The target was the transcriptional antiterminator Rof from Gammaproteobacteria.

Target sequence: MTDRPDNDDYRPISCERYAELELHIMHARRLRVAWRTPQGQHIDTLIPEDLHTRDGAEYLVARNRLGEAFIIRLDQLQRFRPL

Starting minibinder: LIKEFKKAEEDFLKEMREFANKFAKENGIDQKDVDEILELRKDPKKLFDYLMKKNKEAKGKDPKLEEFYFDAFKINLKYYRAVFFLIKAMKALQ

The predicted pose of the binder on its target:
């Protein structure tokens, strides 16, 4: 019980992908992002703002053009491409 | 700007101390490995190459060591992001 994080199905992404996201945050680079949740496929253009670790998982904090905030668990990212 | 850099440095040192204490207590982290990381901080490219290499070497073999090197990778990236923003802000004032 004490050894199980809330996100025990989470698998960390590679150091390379993590560093890619960090560089895009540093440069405020707009990204075309595709991600999948239990609710379905999602695609949007996002400005990445932060990477956050919580409850044993890592998350991308980002906003779209309308200022709407998104928090995406990193193993749910399928693709991200700088624009 | 100088106050924000000092704060970021203080936060980094606190995070590294807590990280080192936790993993040394739980995992018996070799002092040699800690010393290597501290020396490599002088050359960020070598530091990140080292941490990625050690993380990959531990993958599938030693989950605790894999986690240690990934966590060290994350802590150092966040510190250098803060440094990057400080430098960018200083240039904008010119």
């Amino acid at each position: 019980m004490t050894d199980r994080p809330d996100n025990d199905d989470y698998r960390p992404i590679s150091c390379e992908r993590y560093a890619e996201l960090e560089l895009h945050i540093m440069h405020a680079r707009r990204l075309r992002v595709a991600w999948r949740t239990p609710q379905g496929q999602h695609i949007d253009t996002l400005i990445p703002e932060d990477l956050h670790t919580r409850d044993g998982a890592e998350y991308l904090v980002a906003r779209n053009r309308l200022g709407e905030a998104f928090i995406i668990r990193l193993d749910q990212l399928q693709r991200f491409r700088p624009l | 700007l100088i106050k924000e850099f000092k704060k970021a440095e203080e936060d980094f040192l606190k995070e590294m101390r807590e990280f080192a204490n936790k993993f040394a207590k739980e995992n018996g982290i070799d002092q040699k490995d800690v010393d290597e990381i501290l020396e490599l901080r002088k050359d960020p490219k070598k530091l990140f190459d080292y941490l990625m290499k050690k993380n990959k070497e531990a993958k599938g073999k030693d989950p605790k060591l894999e986690e240690f090197y990934f966590d060290a990778f994350k802590i150092n990236l966040k510190y250098y992001r803060a440094v990057f923003f400080l430098i960018k802000a200083m240039k904008a004032l010119q």

All structures and effects on binding described here came from computational prediction, not from laboratory tests.

In round 1, the predicted verdict on the binder edits Phe70 to Asn and Lys74 to Asn was greatly reduced binding. Both positions lay on the binder's fourth helix. Phe70 had packed against target Pro12, Cys15 and Tyr18, while Lys74 had touched target Tyr18, hydrogen-bonded to Thr53 and formed a salt bridge with Glu58. The variant could not be placed with confidence, perhaps because short, neutral Asn supplied neither a broad nonpolar face nor a charge. The starting design remained the incumbent.

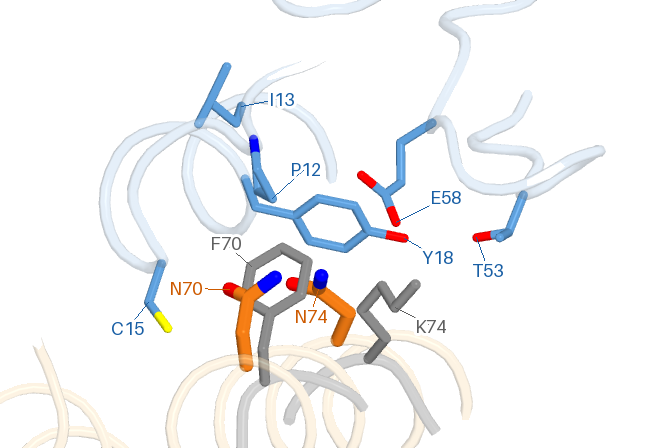
Phe70 to Asn and Lys74 to Asn near target Cys15, Tyr18 and Glu58, with old side chains gray, new ones orange and target residues blue. These views use one predicted model apiece and draw its polar contacts as dashes; the text counts only contacts that most of the models share.

Round 2 made Lys74 to Tyr and Arg81 to Ile in the binder, which was predicted to weaken binding sharply. Arg81 had formed salt bridges with target Glu22 and Asp50 and lain against Ile25 and Met26. No reliable pose emerged, plausibly because the edits removed two positive charges facing acidic target residues.

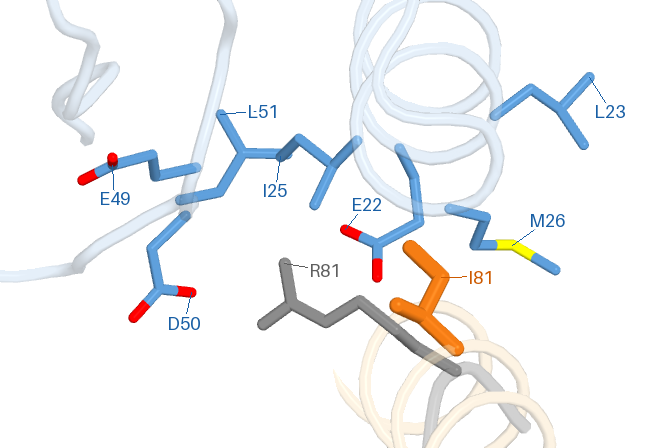
Arg81 to Ile near target Glu22, Met26 and Asp50.

With Phe73 to Arg and Arg81 to Lys in round 3, modelled binding worsened greatly, and the pose was uncertain. Binder Phe73 had covered target Cys15 and Ala19, an unpromising patch for a charge. Lys kept the charge at 81 but lacked the broad guanidinium group that helps Arg bridge two acids. Either edit could have been responsible.

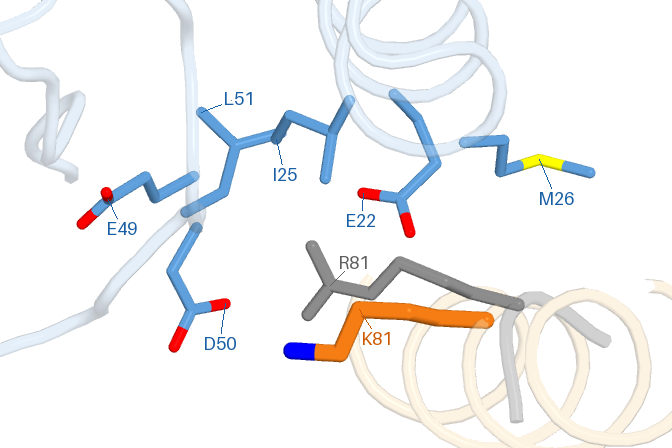
Arg81 to Lys near target Glu22 and Asp50.

In round 4, the computed verdict on Phe73 to Ile, Lys78 to Arg and Phe84 to Tyr was improved binding. Binder Lys78 had only grazed target Glu22, whereas Arg78 formed a salt bridge with target Asp50 and a hydrogen bond to the Leu51 backbone. Binder Tyr84 packed on target Met26 and His27 as Phe had, and Ile73 kept target Cys15 but left Ala19. Elsewhere, binder Lys56 lost its salt bridge to target Glu16, and Lys74 lost its hydrogen bond to target Thr53 and its packing on Glu58. Arg78 offered a plausible explanation for the gain, but it was not tested alone. This variant became the incumbent.

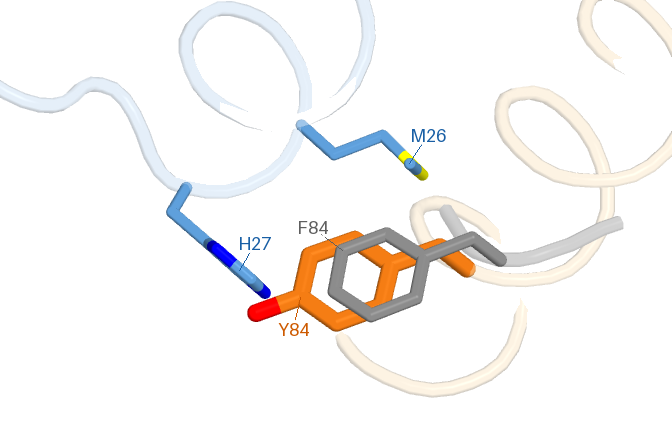
Phe84 to Tyr near target Met26 and His27.

Round 5 made Phe70 to Ile and Arg81 to Ile in the binder, which was expected to weaken binding severely. In the incumbent, Phe70 rested on target Cys15 and Tyr18, and Arg81 had added a hydrogen bond to the backbone of target Glu49. Ile could supply neither an aromatic ring nor those polar bonds, which may explain why no dependable pose was found.

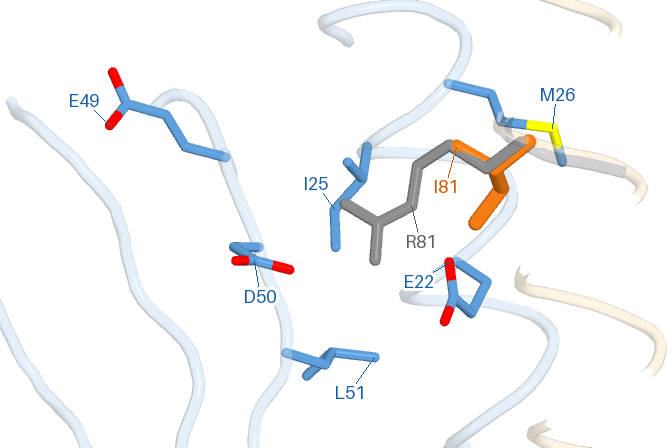
Arg81 to Ile near target Glu22, Glu49 and Asp50.

With Asn55 to Asp, Lys56 to Arg and Tyr84 to Phe in round 6, predicted binding fell steeply, leaving no trustworthy pose. On the binder's third helix, Asn55 had touched target Cys15, while Lys56 no longer had a steady partner. Phe84 had already been tolerated in the starting design, so suspicion fell more on Asp55, a new negative charge close to target Glu16.

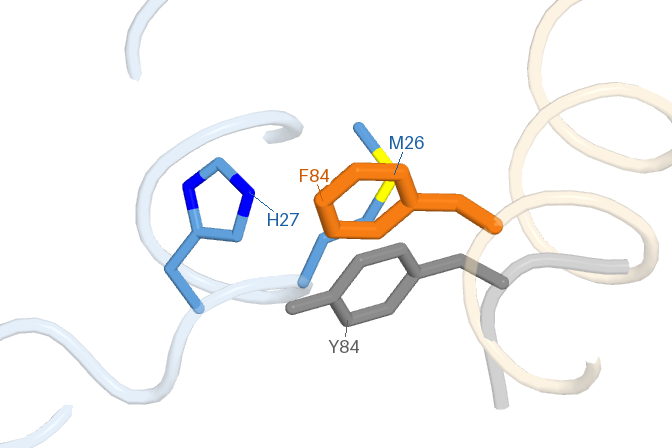
Tyr84 to Phe near target Met26 and His27.

In round 7, the modelled verdict on Phe70 to Glu and Leu77 to Asp was much reduced binding. Binder Leu77 had nestled against target Tyr18, Ala19 and Glu22, and Phe70 had shared Tyr18 with it. The complex could not be modelled confidently, probably because two acids replaced nonpolar packing on an already acidic surface.

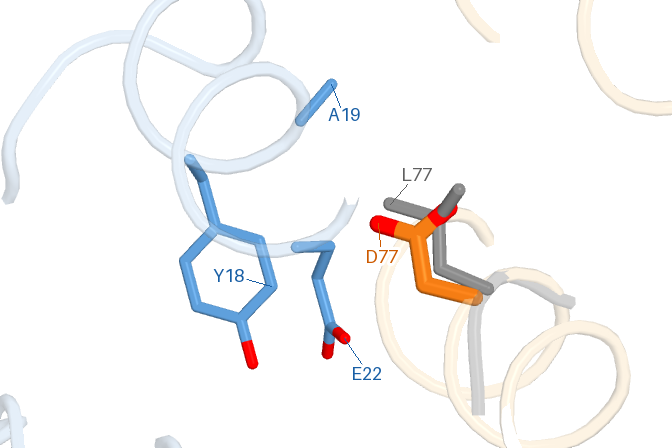
Leu77 to Asp near target Tyr18, Ala19 and Glu22.

Round 8 made Lys56 to Arg, Leu77 to Lys and Tyr84 to Phe in the binder, which was predicted to weaken binding greatly. Again there was no settled pose. Lys77 might have paired with target Glu22, but the site over Tyr18 and Ala19 seemed to suit Leu better than either charge. The other two edits were shared with round 6, so they could not be cleared.

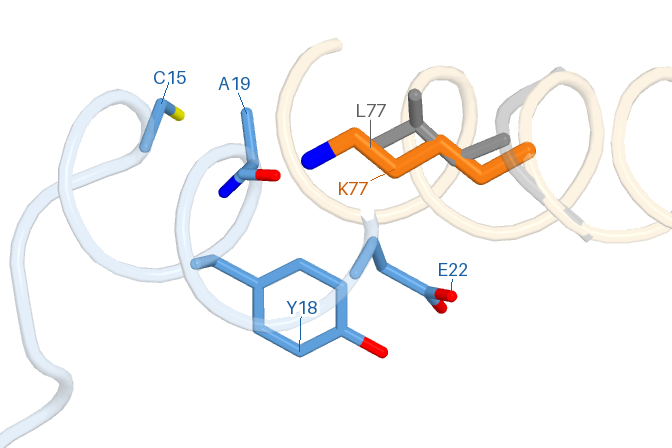
Leu77 to Lys near target Tyr18, Ala19 and Glu22.

With Met52 to Tyr, Arg81 to His and Tyr84 to Val in round 9, computed binding worsened sharply, and the binder's placement was unclear. Binder Met52 had lain against target Cys15 and Glu16, where a rigid ring may have fitted poorly. His, shorter and mostly neutral, was unlikely to keep Arg81's salt bridges, and Val offered less surface to target Met26 and His27.

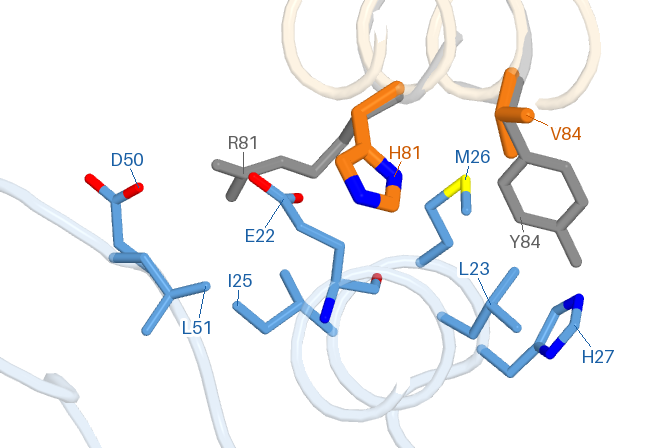
Arg81 to His and Tyr84 to Val near target Glu22, Met26, His27 and Asp50.

In round 10, the predicted verdict on Phe48 to Lys and Arg81 to Phe was far weaker binding, with no credible pose. Binder Phe48 had only brushed target Ala19, though it may also have supported the binder's fold. A ring at 81 could in principle cover target Ile25 and Met26, but could not pair with Glu22 or Asp50.

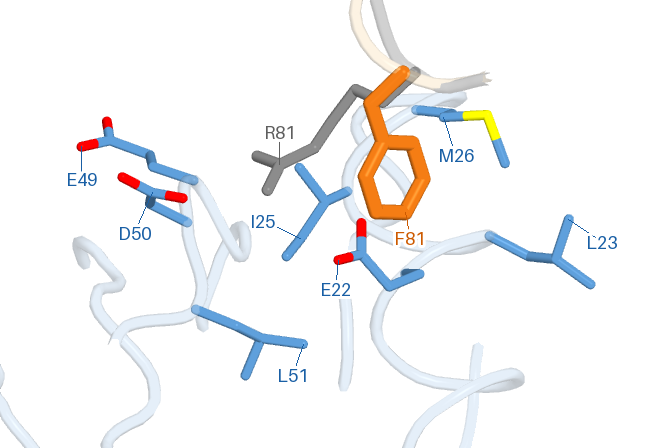
Arg81 to Phe near target Glu22, Ile25, Met26 and Asp50.

Round 11 made Phe48 to Leu and Phe70 to Leu in the binder, which was expected to weaken binding greatly. Both positions stayed hydrophobic, yet no reliable pose remained. This suggested that ring size or shape mattered, either at 70 against target Cys15 and Tyr18 or at 48 near target Ala19.

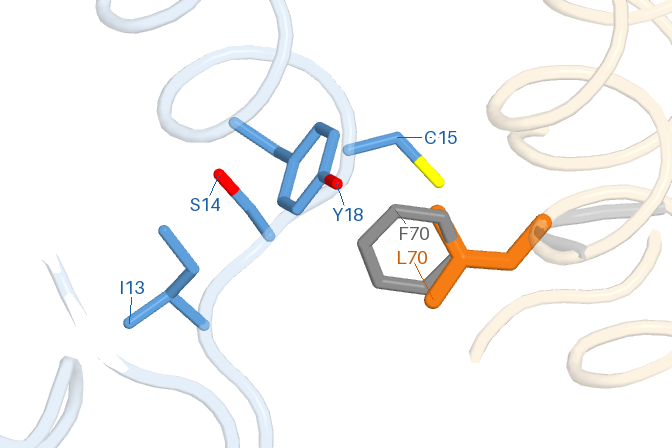
Phe70 to Leu near target Cys15 and Tyr18.

With Phe5 to Leu and Pro63 to Ala in round 12, predicted binding improved. Neither binder position touched the target steadily before or after, and the only contact gained was binder Lys74 packing on target Glu58. Ala may have steadied the start of the fourth helix, but the contacts did little to explain the result. This variant became the incumbent.

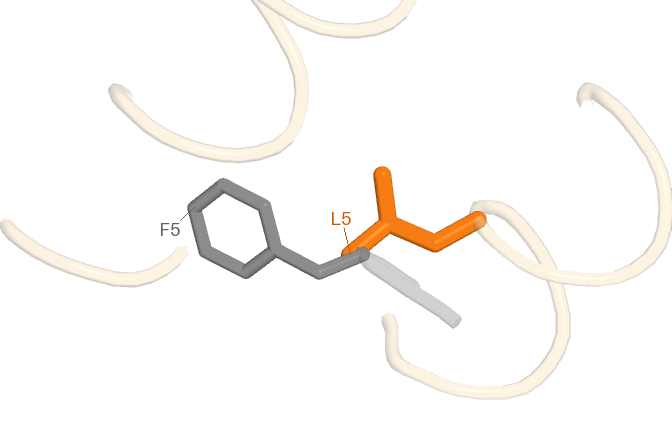
Phe5 to Leu, with no target residue close enough to draw.

In round 13, the computed verdict on Leu77 to Val, Tyr80 to Phe and Arg81 to His was greatly reduced binding. Binder Tyr80 had packed on target Met26, which Phe could plausibly still do. The absence of a dependable pose more likely reflected Val's shorter reach toward target Tyr18 and Ala19, or the loss of Arg81's salt bridges.

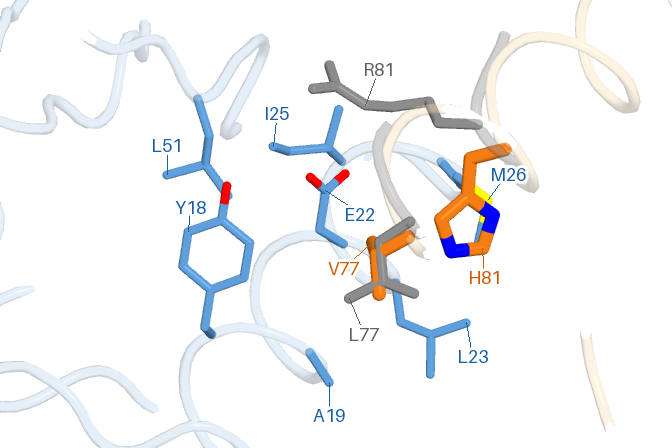
Leu77 to Val and Arg81 to His near target Tyr18, Ala19, Glu22 and Met26.

Round 14 made Leu77 to Val and Arg81 to Ala in the binder, which was predicted to weaken binding severely. The pose was again uncertain. Binder position 80 was unchanged this time, so shortening the two side chains that met target Glu22 was enough, although their separate shares remained unknown.

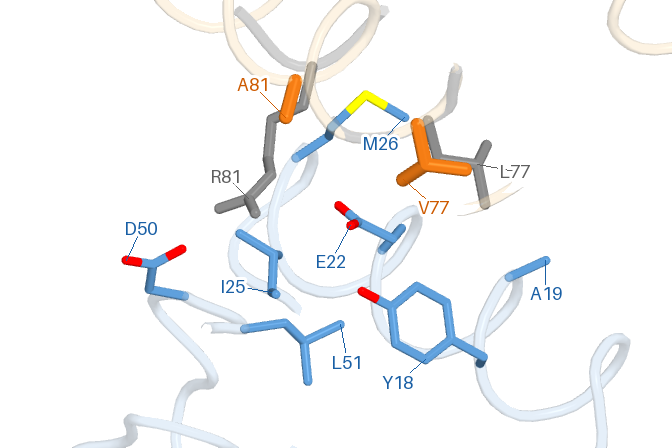
Leu77 to Val and Arg81 to Ala near target Tyr18, Glu22 and Asp50.

With Asp33 to His, Ala63 to Pro and Ile73 to Phe in round 15, modelled binding worsened. Binder positions 33 and 63 made no steady target contact. Phe73 regained target Ala19, and Lys74 recovered its hydrogen bond to target Thr53. However, binder Asp71 came close to the like-charged target Glu58, and Phe70 lost a contact it had acquired with target Ser14. Repulsion may have offset the gains, but no single edit could be blamed.

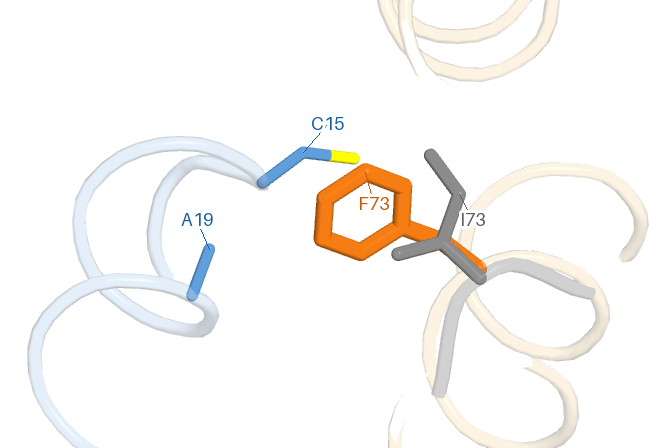
Ile73 to Phe near target Cys15 and Ala19.

In round 16, the predicted verdict on Ile73 to Gln and Tyr80 to Met was greatly improved binding. Binder Gln73 packed on target Cys15 as Ile had, while Met80 made only glancing contact with target Met26, where Tyr had packed. Binder Arg81 regained its hydrogen bond to the target Glu49 backbone, absent from the incumbent, and Lys74 stopped packing on target Glu58. The more flexible side chains may have let the helix settle better, though these small contact changes hardly explained so large a gain. This variant became the incumbent.

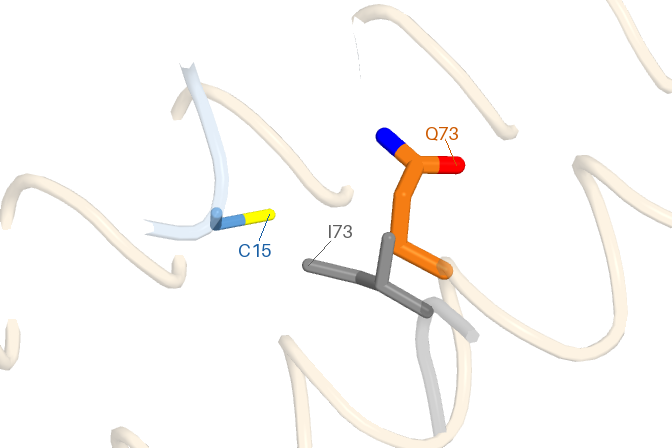
Ile73 to Gln near target Cys15.

Round 17 made Asp33 to His and Leu93 to Ala in the binder, which was expected to weaken binding sharply. Neither position had a steady target contact before or after, yet binder Phe70 lost target Ser14, and Arg81 lost its bond to the target Glu49 backbone. The effect was presumably indirect. His33 had also accompanied the decline in round 15, but was never isolated.

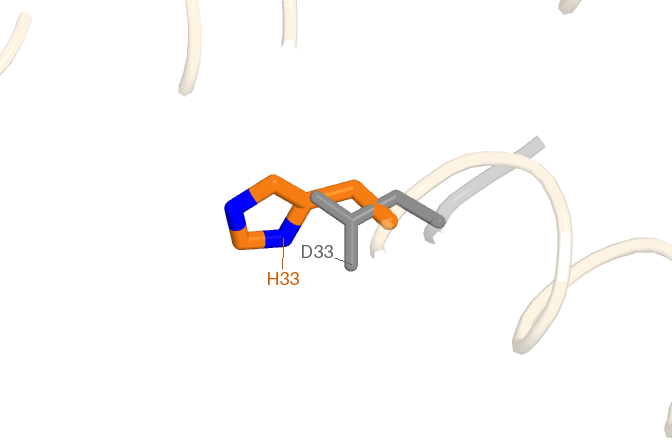
Asp33 to His, with no target residue close enough to draw.

With Lys7 to Gln, Lys46 to Glu and Met90 to Ile in round 18, predicted binding held about level. None of these binder positions engaged the target steadily in either design, which fitted the lack of change. The incumbent was kept.

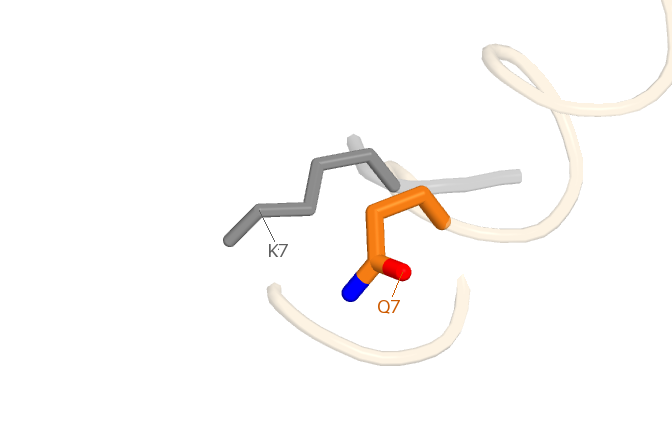
Lys7 to Gln, with no target residue close enough to draw.

The best design overall came from round 16 and carried binder Leu5, Ala63, Gln73, Arg78, Met80 and Tyr84. It was predicted to bind far better than the start, with a confidently modelled interface.

Final sequence: LIKELKKAEEDFLKEMREFANKFAKENGIDQKDVDEILELRKDPKKLFDYLMKKNKEAKGKDAKLEEFYFDAQKINLRYMRAVYFLIKAMKALQ

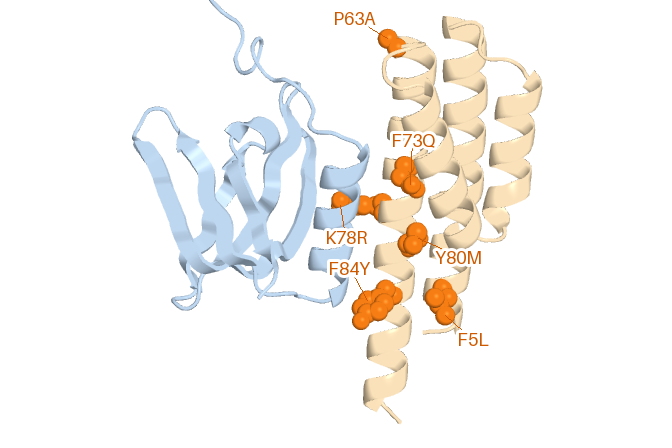
The whole final complex, with the target pale blue, the binder pale orange and side chains that differ from the start as orange spheres.

The predictions favored a binder helix that combined nonpolar packing with long, positive side chains. On the binder, that meant aromatic Phe70 against target Ser14, Cys15 and Tyr18, and Leu77 against target Tyr18, Ala19 and Glu22. Rings at binder 84 and 85 covered target Met26 and its neighbors, while binder Phe48, Met52 and Asn55 supported the patch around target Cys15 and Ala19. For the polar contacts, the predictions favored binder Arg81 bridging target Glu22 and Asp50, Lys74 pairing with target Glu58, and Arg78 reaching the target Leu51 backbone. Flexible, neutral Gln and Met suited binder positions 73 and 80 as a pair.

The predictions disfavored replacing binder Arg81, even with Lys, removing the ring at 70, shortening or charging 77, and bringing acids near the target's own. Every round combined edits, so these preferences were inferences, and even edits away from the interface could shift predicted binding in either direction.